# Designing a minibinder for a Bacillota FMN-binding protein

Target, an FMN-binding protein or one domain of it: MGLMVYTERNLEKLANAAIRDIDITALADGIYTGGYSMFPVSAEVRVTVKGQRITGIELLEHNNGRGAPAEVIPSCVVEAQSLDVDAVSGATYSSKVILKAIENALEGAER

Starting binder, 64 residues: DDEDEEEEIELLFLGLTKEELYEMMDEFFEFMEEKMKEFDPDLVDEYRNIMMDFFKKMLEKLEQ

Structure prediction before any mutation:
Amino acid sequence: MGLMVYTERNLEKLANAAIRDIDITALADGIYTGGYSMFPVSAEVRVTVKGQRITGIELLEHNNGRGAPAEVIPSCVVEAQSLDVDAVSGATYSSKVILKAIENALEGAER
Amino acid sequence: DDEDEEEEIELLFLGLTKEELYEMMDEFFEFMEEKMKEFDPDLVDEYRNIMMDFFKKMLEKLEQ
């Protein structure tokens, strides 16, 4: 029972996690890796920034159960040029963990 | 600061018998029945799927 409370608390924290809308135009060109883990979910991404734009996001790892619908999140971020995108219905935890991983990668790119 | 939390949890599970793992899965289903009454159904369903995948992974490792 301790595991169930622990994992439920983790996922509650993840669902309530704030995502910074990082100014993409302030980012240096480069390829940045970021990850985020909130057991039992995790994600790792590789973000490519060129010409003050995100040109691609590669999902390197996504441990998510049945969170595959949230794997559209990278495309949504690229299309919007913003982290301020909606979580995928029915895949809130998976959407958030991917967004946090992207946020972490982009924080490494801030000048 | 302990980035090995998942590995520590997995190591704990690898010390279990299959019977003990099935017992934990039964406890999980009882836990979920209580949570279904008080939570957003979509979030509860997502949590269930995440944990079932974790249990499946552990069972597969025990069968090796």

The site spans a helical stretch of the target from Leu3 to Ala15, the strands and loop around Phe39, a loop bearing Arg66, and a loop-to-helix junction at Gly90–Ser94. All structures and binding effects here are computed, not measured. Each variant is made from, and compared with, the best design so far, called the baseline.

## 1. Glu5→Gln

Problem: Binder Glu5 hydrogen-bonds to target Tyr6. Does Glu5→Gln tend to improve or spoil predicted binding?

Solution: It seems to do neither, and the baseline stays. Glutamine keeps the bond, which apparently needs no negative charge.

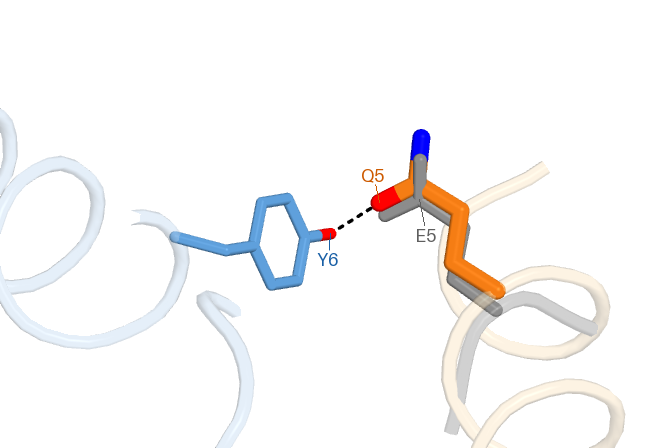
Glu5→Gln beside target Tyr6, with the old side chain gray, the new one orange and target residues blue. Throughout, dashed lines are the polar contacts of just the one model drawn; the text counts only contacts that most of the models share.

## 2. Glu38→Lys, Ile50→Ser

Problem: Binder Glu38 has no lasting contact, while Ile50 rests against target Leu11, Pro40, Val41 and Tyr93. Is this variant an improvement or a regression?

Solution: A predicted improvement, and the new baseline. Lys38 forms salt bridges with target Glu8 and Glu12, Ser50 only grazes the target, and the binder shifts position. Charge pairing and reduced bulk may each help, but their effects cannot be separated.

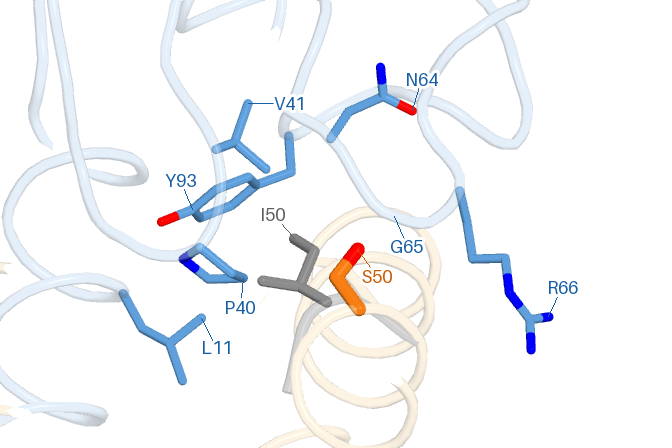
Ile50→Ser with target Leu11, Pro40, Val41, Arg66 and Tyr93.

## 3. Glu5→Arg, Tyr47→Arg

Problem: Binder Glu5 bonds to target Tyr6; Tyr47 hydrogen-bonds to target Asn10 and lies against Thr7, Leu11, Pro40 and Tyr93. Are two arginines bad news?

Solution: Yes, predicted binding suffers badly. No reliable bound arrangement emerges. Putting charge in Tyr47's largely nonpolar surroundings is a plausible cause, though Arg5 may contribute.

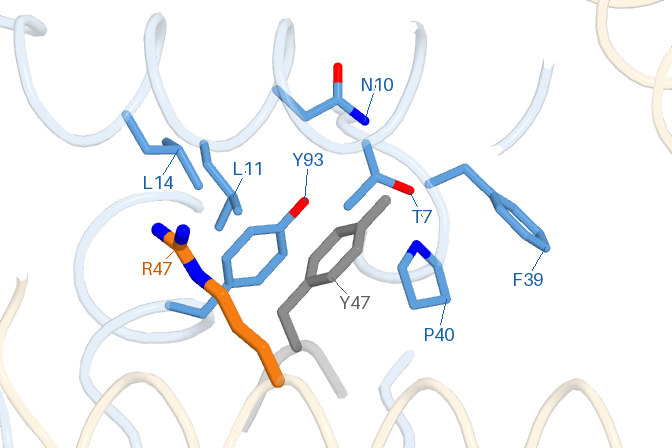
Tyr47→Arg overlaid on the baseline pose, with target Thr7, Leu11, Pro40 and Tyr93.

## 4. Glu27→Trp, Asp42→Ser

Problem: Binder Glu27 brushes target Met4; Asp42 hydrogen-bonds to target Thr92 and the Gly90 backbone. Is this variant expected to bind more tightly or more loosely?

Solution: Far more loosely. Its placement is uncertain. Serine may be too short to replace aspartate's bonds, but the bulky tryptophan could also be responsible.

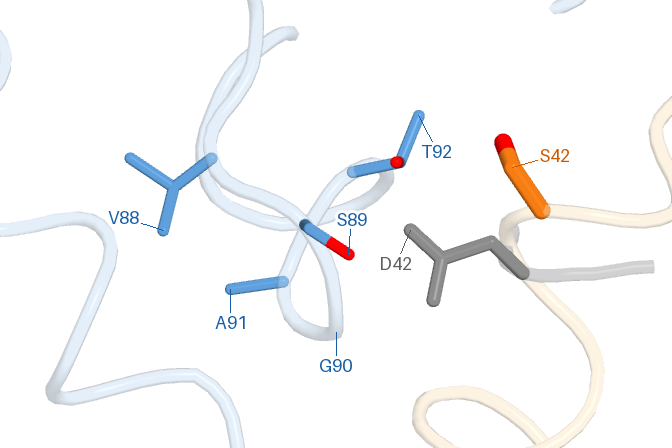
Asp42→Ser overlaid on the baseline pose, with target Gly90 and Thr92.

## 5. Asp2→Phe, Glu5→Phe, Ser50→Met

Problem: Binder Asp2 touches target Ser37, Glu5 bonds to target Tyr6, and Ser50 skims target Pro40, Gly65 and Arg66. Does this variant represent an improvement?

Solution: No, predicted binding is about level, so the baseline stays. Phe2 covers target Ser37–Ser42, Phe5 meets target Tyr6 and Phe39, and Met50 reaches target Val41 and Tyr93. Binder Ile9 and Leu12 lose contacts, so gains and losses may cancel.

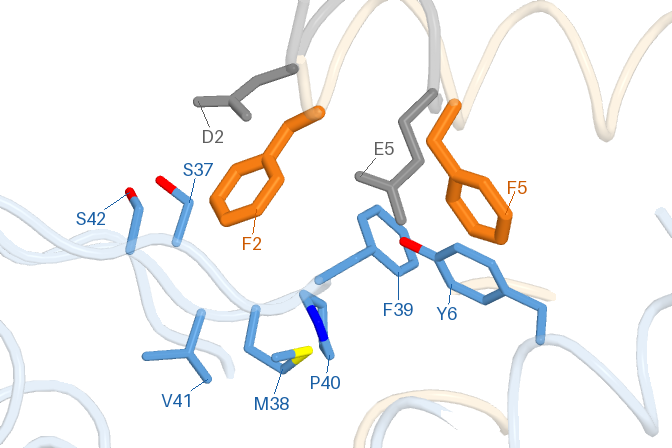
Asp2→Phe and Glu5→Phe near target Tyr6 and Ser37–Ser42, with the old binder overlaid on the new pose.

## 6. Glu5→Ile

Problem: Binder Glu5 both touches and hydrogen-bonds to target Tyr6. Is Glu5→Ile likely to reinforce the interaction?

Solution: No, it is predicted to undermine it. Isoleucine touches Tyr6 without bonding. Binder Ile9 gains target Leu3, but Leu12 and Met24 lose it, and Phe28 loses target Met4. This repacking may matter more than the missing bond.

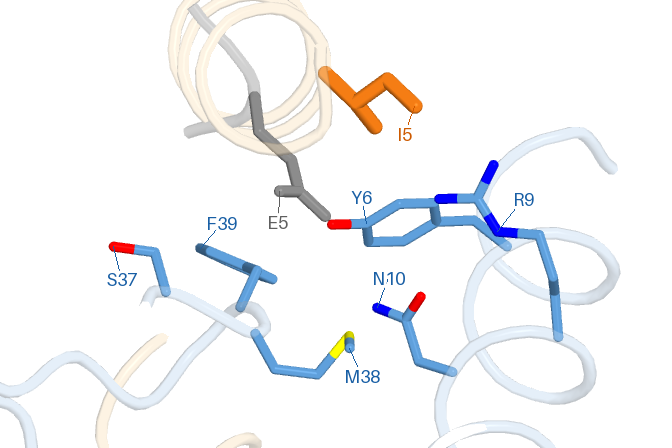
Glu5→Ile with target Tyr6 and Phe39.

## 7. Leu12→Pro, Lys35→Arg

Problem: Binder Leu12 touches target Leu3; Lys35 contacts target Leu11 and forms a salt bridge with Glu8. Do these substitutions tend to improve or spoil binding?

Solution: They tend to spoil it, as modelled. Arg35 keeps the bridge but not the packing, Pro12 makes no stable contact, and other first-helix contacts disappear. Proline probably disturbs that helix, although its effect is not isolated.

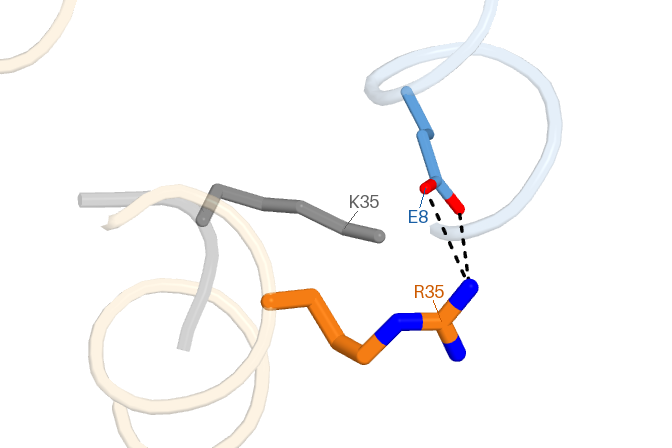
Lys35→Arg near target Glu8, with the old binder overlaid on the new pose.

## 8. Leu12→Gly, Tyr47→Pro

Problem: Binder Leu12 meets target Leu3, and Tyr47 sits among target Thr7, Asn10, Leu11, Pro40 and Tyr93. Is this pair an improvement or a regression?

Solution: A large predicted regression, with no convincing complex. Both substitutions remove sizeable contacting side chains and introduce residues that suit helices poorly, so either could be responsible.

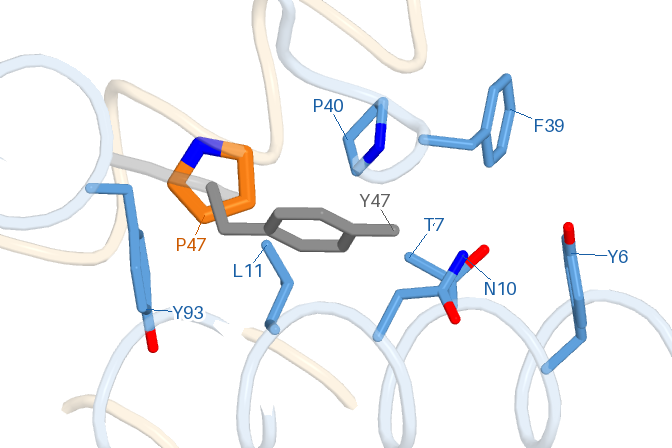
Tyr47→Pro with target Thr7, Leu11, Pro40 and Tyr93.

## 9. Phe28→Tyr, Phe31→Trp, Glu46→Pro

Problem: Binder Phe28 and Phe31 lie against the target helix around Met4 and Thr7. Glu46 hydrogen-bonds to the target's Thr92–Ser94 backbone. Is this trio bad news?

Solution: Yes, predicted binding suffers. Both new rings retain their packing, and Tyr28 adds a bond to target Thr7, but Pro46 hardly reaches the target. Losing glutamate's bonds is the likeliest explanation, though all three changes come together.

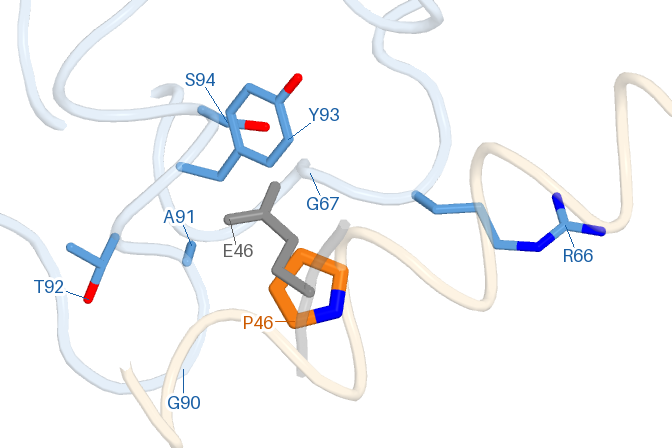
Glu46→Pro with target Gly90–Ser94.

## 10. Ile9→Val

Problem: Binder Ile9, in the first helix, leans on target Tyr6 and Phe39. Is the valine variant predicted to bind more tightly or more loosely?

Solution: More tightly, and it becomes the baseline. Valine touches the same residues, so the contacts do not explain the gain.

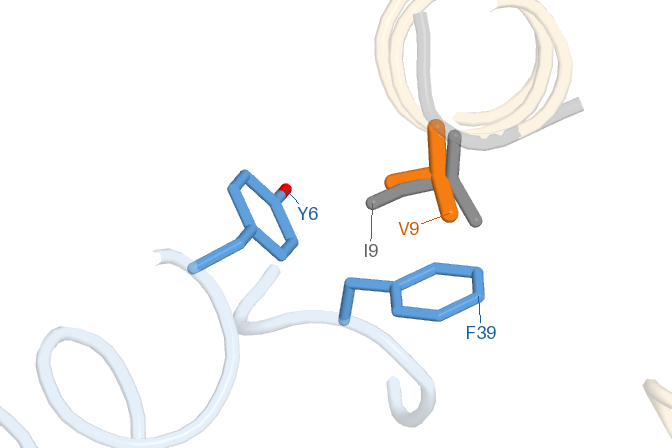
Ile9→Val with target Tyr6 and Phe39.

## 11. Ser50→Met

Problem: Binder Ser50 now touches target Pro40 and hydrogen-bonds to the Arg66 backbone. Does methionine represent an improvement?

Solution: No, a predicted regression. It contacts target Pro40, Val41, Arg66 and Tyr93 but forfeits the bond. A small polar residue seems preferable here, consistent with variant 2; in variant 5, the other substitutions may mask methionine's cost.

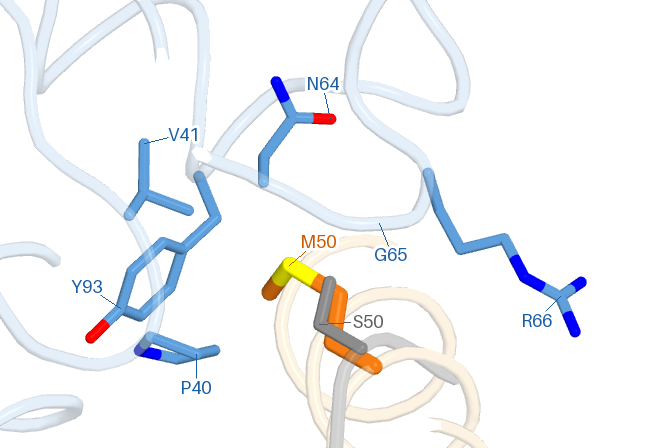
Ser50→Met with target Pro40, Val41, Arg66 and Tyr93.

## 12. Phe39→Tyr, Glu46→Lys, Asp53→Asn

Problem: The binder's own Phe39, in a loop, touches target Leu11, Glu12 and Ala15. Glu46 bonds to target Thr92–Ser94, and Asp53 pairs with target Arg66. Are these substitutions likely to reinforce the interaction?

Solution: No, they are predicted to undermine it severely, leaving no dependable pose. Lysine probably cannot replace glutamate at the start of a target helix, where backbone NH groups favor acceptors. Asparagine cannot form a salt bridge, and tyrosine may share the blame.

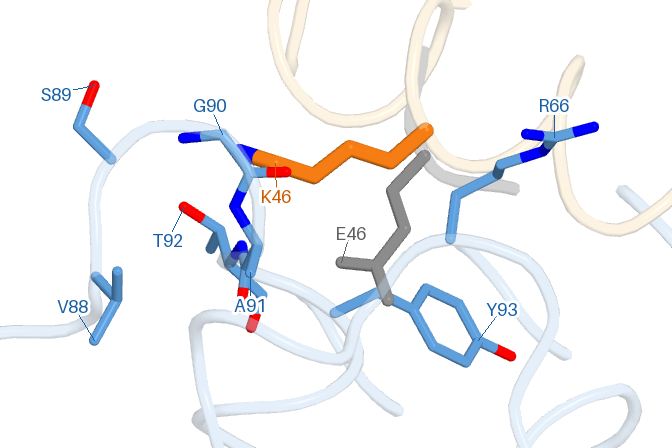
Glu46→Lys overlaid on the baseline pose, with target Arg66, Ala91, Thr92 and Tyr93.

## 13. Glu5→Asn, Leu43→Met, Asn49→Ser

Problem: Binder Glu5 bonds to target Tyr6 and the Phe39 backbone. Leu43 touches target Ala15, Thr92, Tyr93 and Lys96; Asn49 touches target Arg66. Do these substitutions tend to improve or spoil predicted binding?

Solution: Seemingly neither, and none is kept. Asn5 disengages, Met43 trades target Lys96 for Leu11, and Ser49 still meets Arg66. Position 5's bonds appear dispensable, unless the other changes compensate.

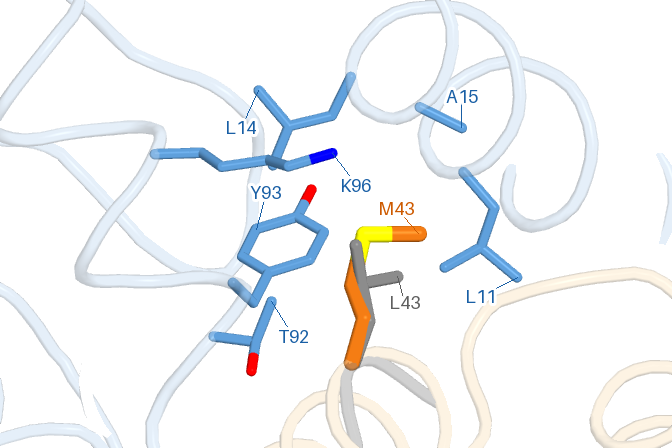
Leu43→Met with target Leu11, Ala15, Thr92, Tyr93 and Lys96.

## 14. Asp2→Tyr

Problem: Binder Asp2 hydrogen-bonds to target Ser42 but lies near the target's likewise negative Glu61. Is tyrosine an improvement or a regression?

Solution: A predicted improvement, carried forward. Tyr2 spreads over target Phe39–Ser42 and Asn63, although binder Glu5 loses its bond to target Tyr6. Broader packing and relief of charge repulsion probably both help.

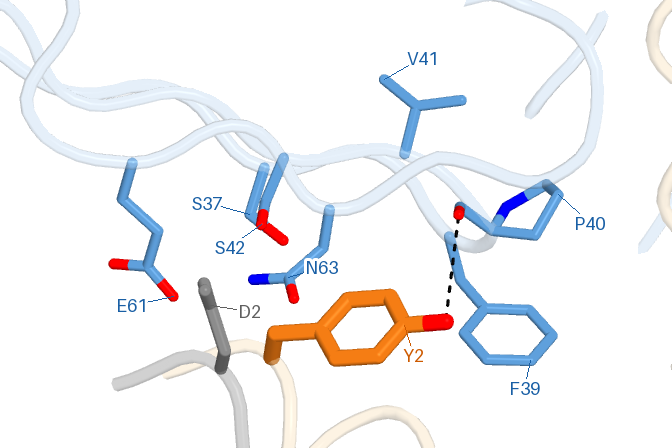
Asp2→Tyr with target Phe39–Ser42, Glu61 and Asn63.

## 15. Glu5→Gln, Phe13→Met, Lys35→Met

Problem: Binder Glu5 now bonds to target Ser37 and the Phe39 backbone. Phe13 grazes target Leu3; Lys35 pairs with target Glu8 and touches Leu11. Is this combination bad news?

Solution: No, good news: predicted binding rises, and all three enter the baseline. Gln5 bonds to the backbone of both target Ser37 and Phe39, Met13 remains peripheral, and Met35 keeps the packing without the salt bridge. Binder Lys38 loses its bridge to target Glu12. Glutamine's ability to both donate and accept hydrogen bonds may help, but it is neutral alone in variant 1, so the credit stays unassigned.

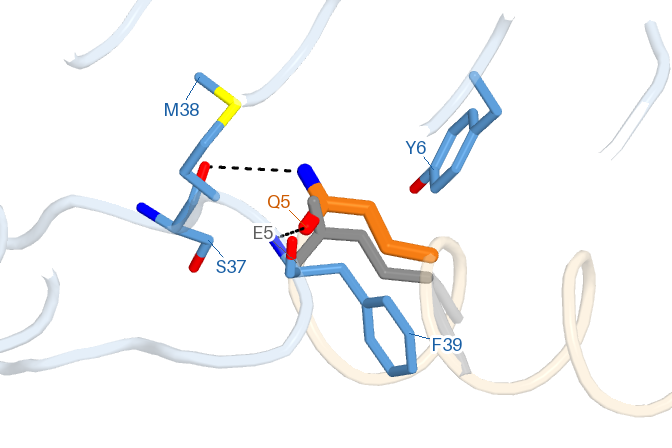
Glu5→Gln with target Tyr6, Ser37 and Phe39.

## 16. Leu43→Met

Problem: Binder Leu43 rests on target Thr92, Tyr93 and Lys96. Is the methionine variant expected to bind more tightly or more loosely?

Solution: About equally well, so leucine stays. Methionine gains target Leu11 and Ala15 while losing Lys96, suggesting that either nonpolar side chain fits.

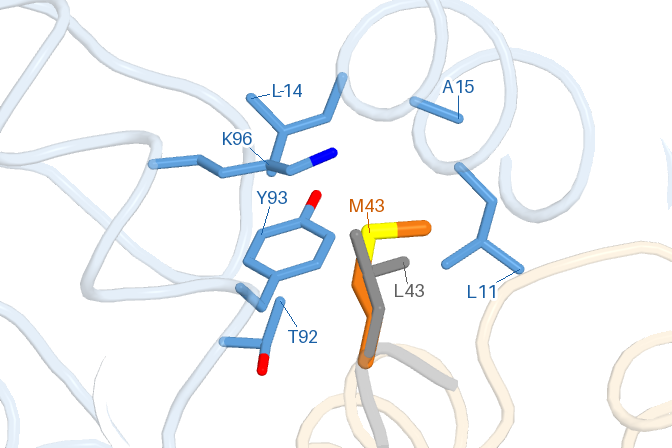
Leu43→Met with target Leu11, Ala15, Tyr93 and Lys96.

## 17. Asp42→Thr

Problem: Binder Asp42, in the third helix, hydrogen-bonds to target Thr92 and the Gly90 backbone. Is threonine likely to reinforce the interaction?

Solution: No, predicted binding falls sharply. Thr42 retains only the Thr92 bond, and binder Gln5, Phe28 and Glu46 also lose contacts. Aspartate's carboxylate seems to hold this loop in a way a short hydroxyl side chain cannot, which also fits variant 4.

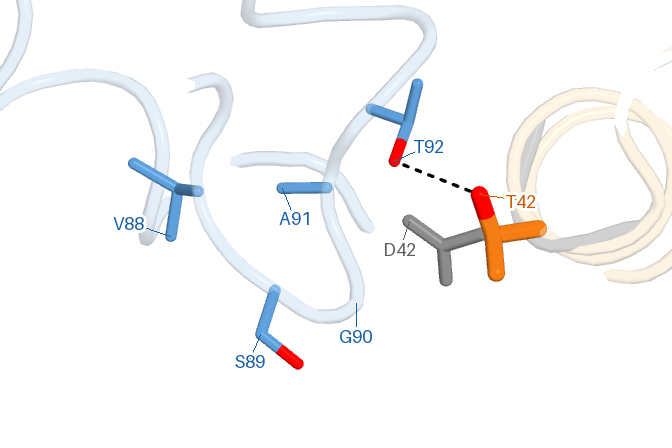
Asp42→Thr with target Gly90 and Thr92.

## What this target wants

The best design is variant 15, predicted to bind far better than the start. It carries Asp2→Tyr, Glu5→Gln, Ile9→Val, Phe13→Met, Lys35→Met, Glu38→Lys and Ile50→Ser.

Final binder: DYEDQEEEVELLMLGLTKEELYEMMDEFFEFMEEMMKKFDPDLVDEYRNSMMDFFKKMLEKLEQ

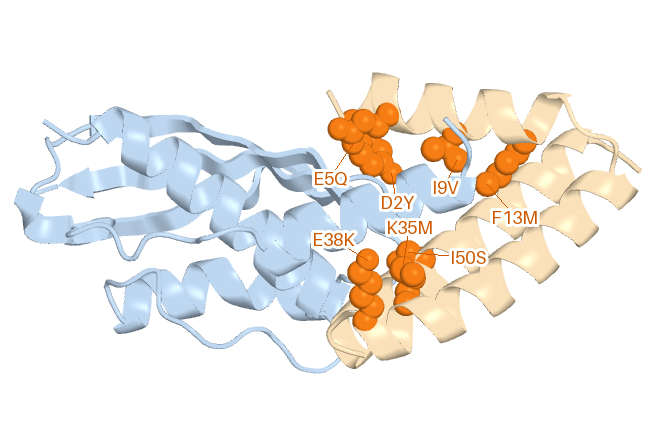
The final complex, with the target pale blue, the binder pale orange and the substituted side chains as orange spheres.

The predictions favor acidic binder residues, Asp42 and Glu46, against target Gly90–Ser94, with aromatic Tyr47 and small, polar Ser50 nearby. Around target Phe39, they favor an aromatic residue at binder position 2 and compact valine at 9, with glutamine a reasonable choice at 5. Binder Phe28, Phe31 and Met35 cover the target's first helix, while Lys38 and Asp53 complement target Glu8 and Arg66. Binder position 43 accepts leucine or methionine.

Single substitutions argue against threonine at binder position 42, methionine at 50 and isoleucine at 5. Combined substitutions suggest, less directly, avoiding positive charge at 46 or 47 and proline or glycine within the contacting helices.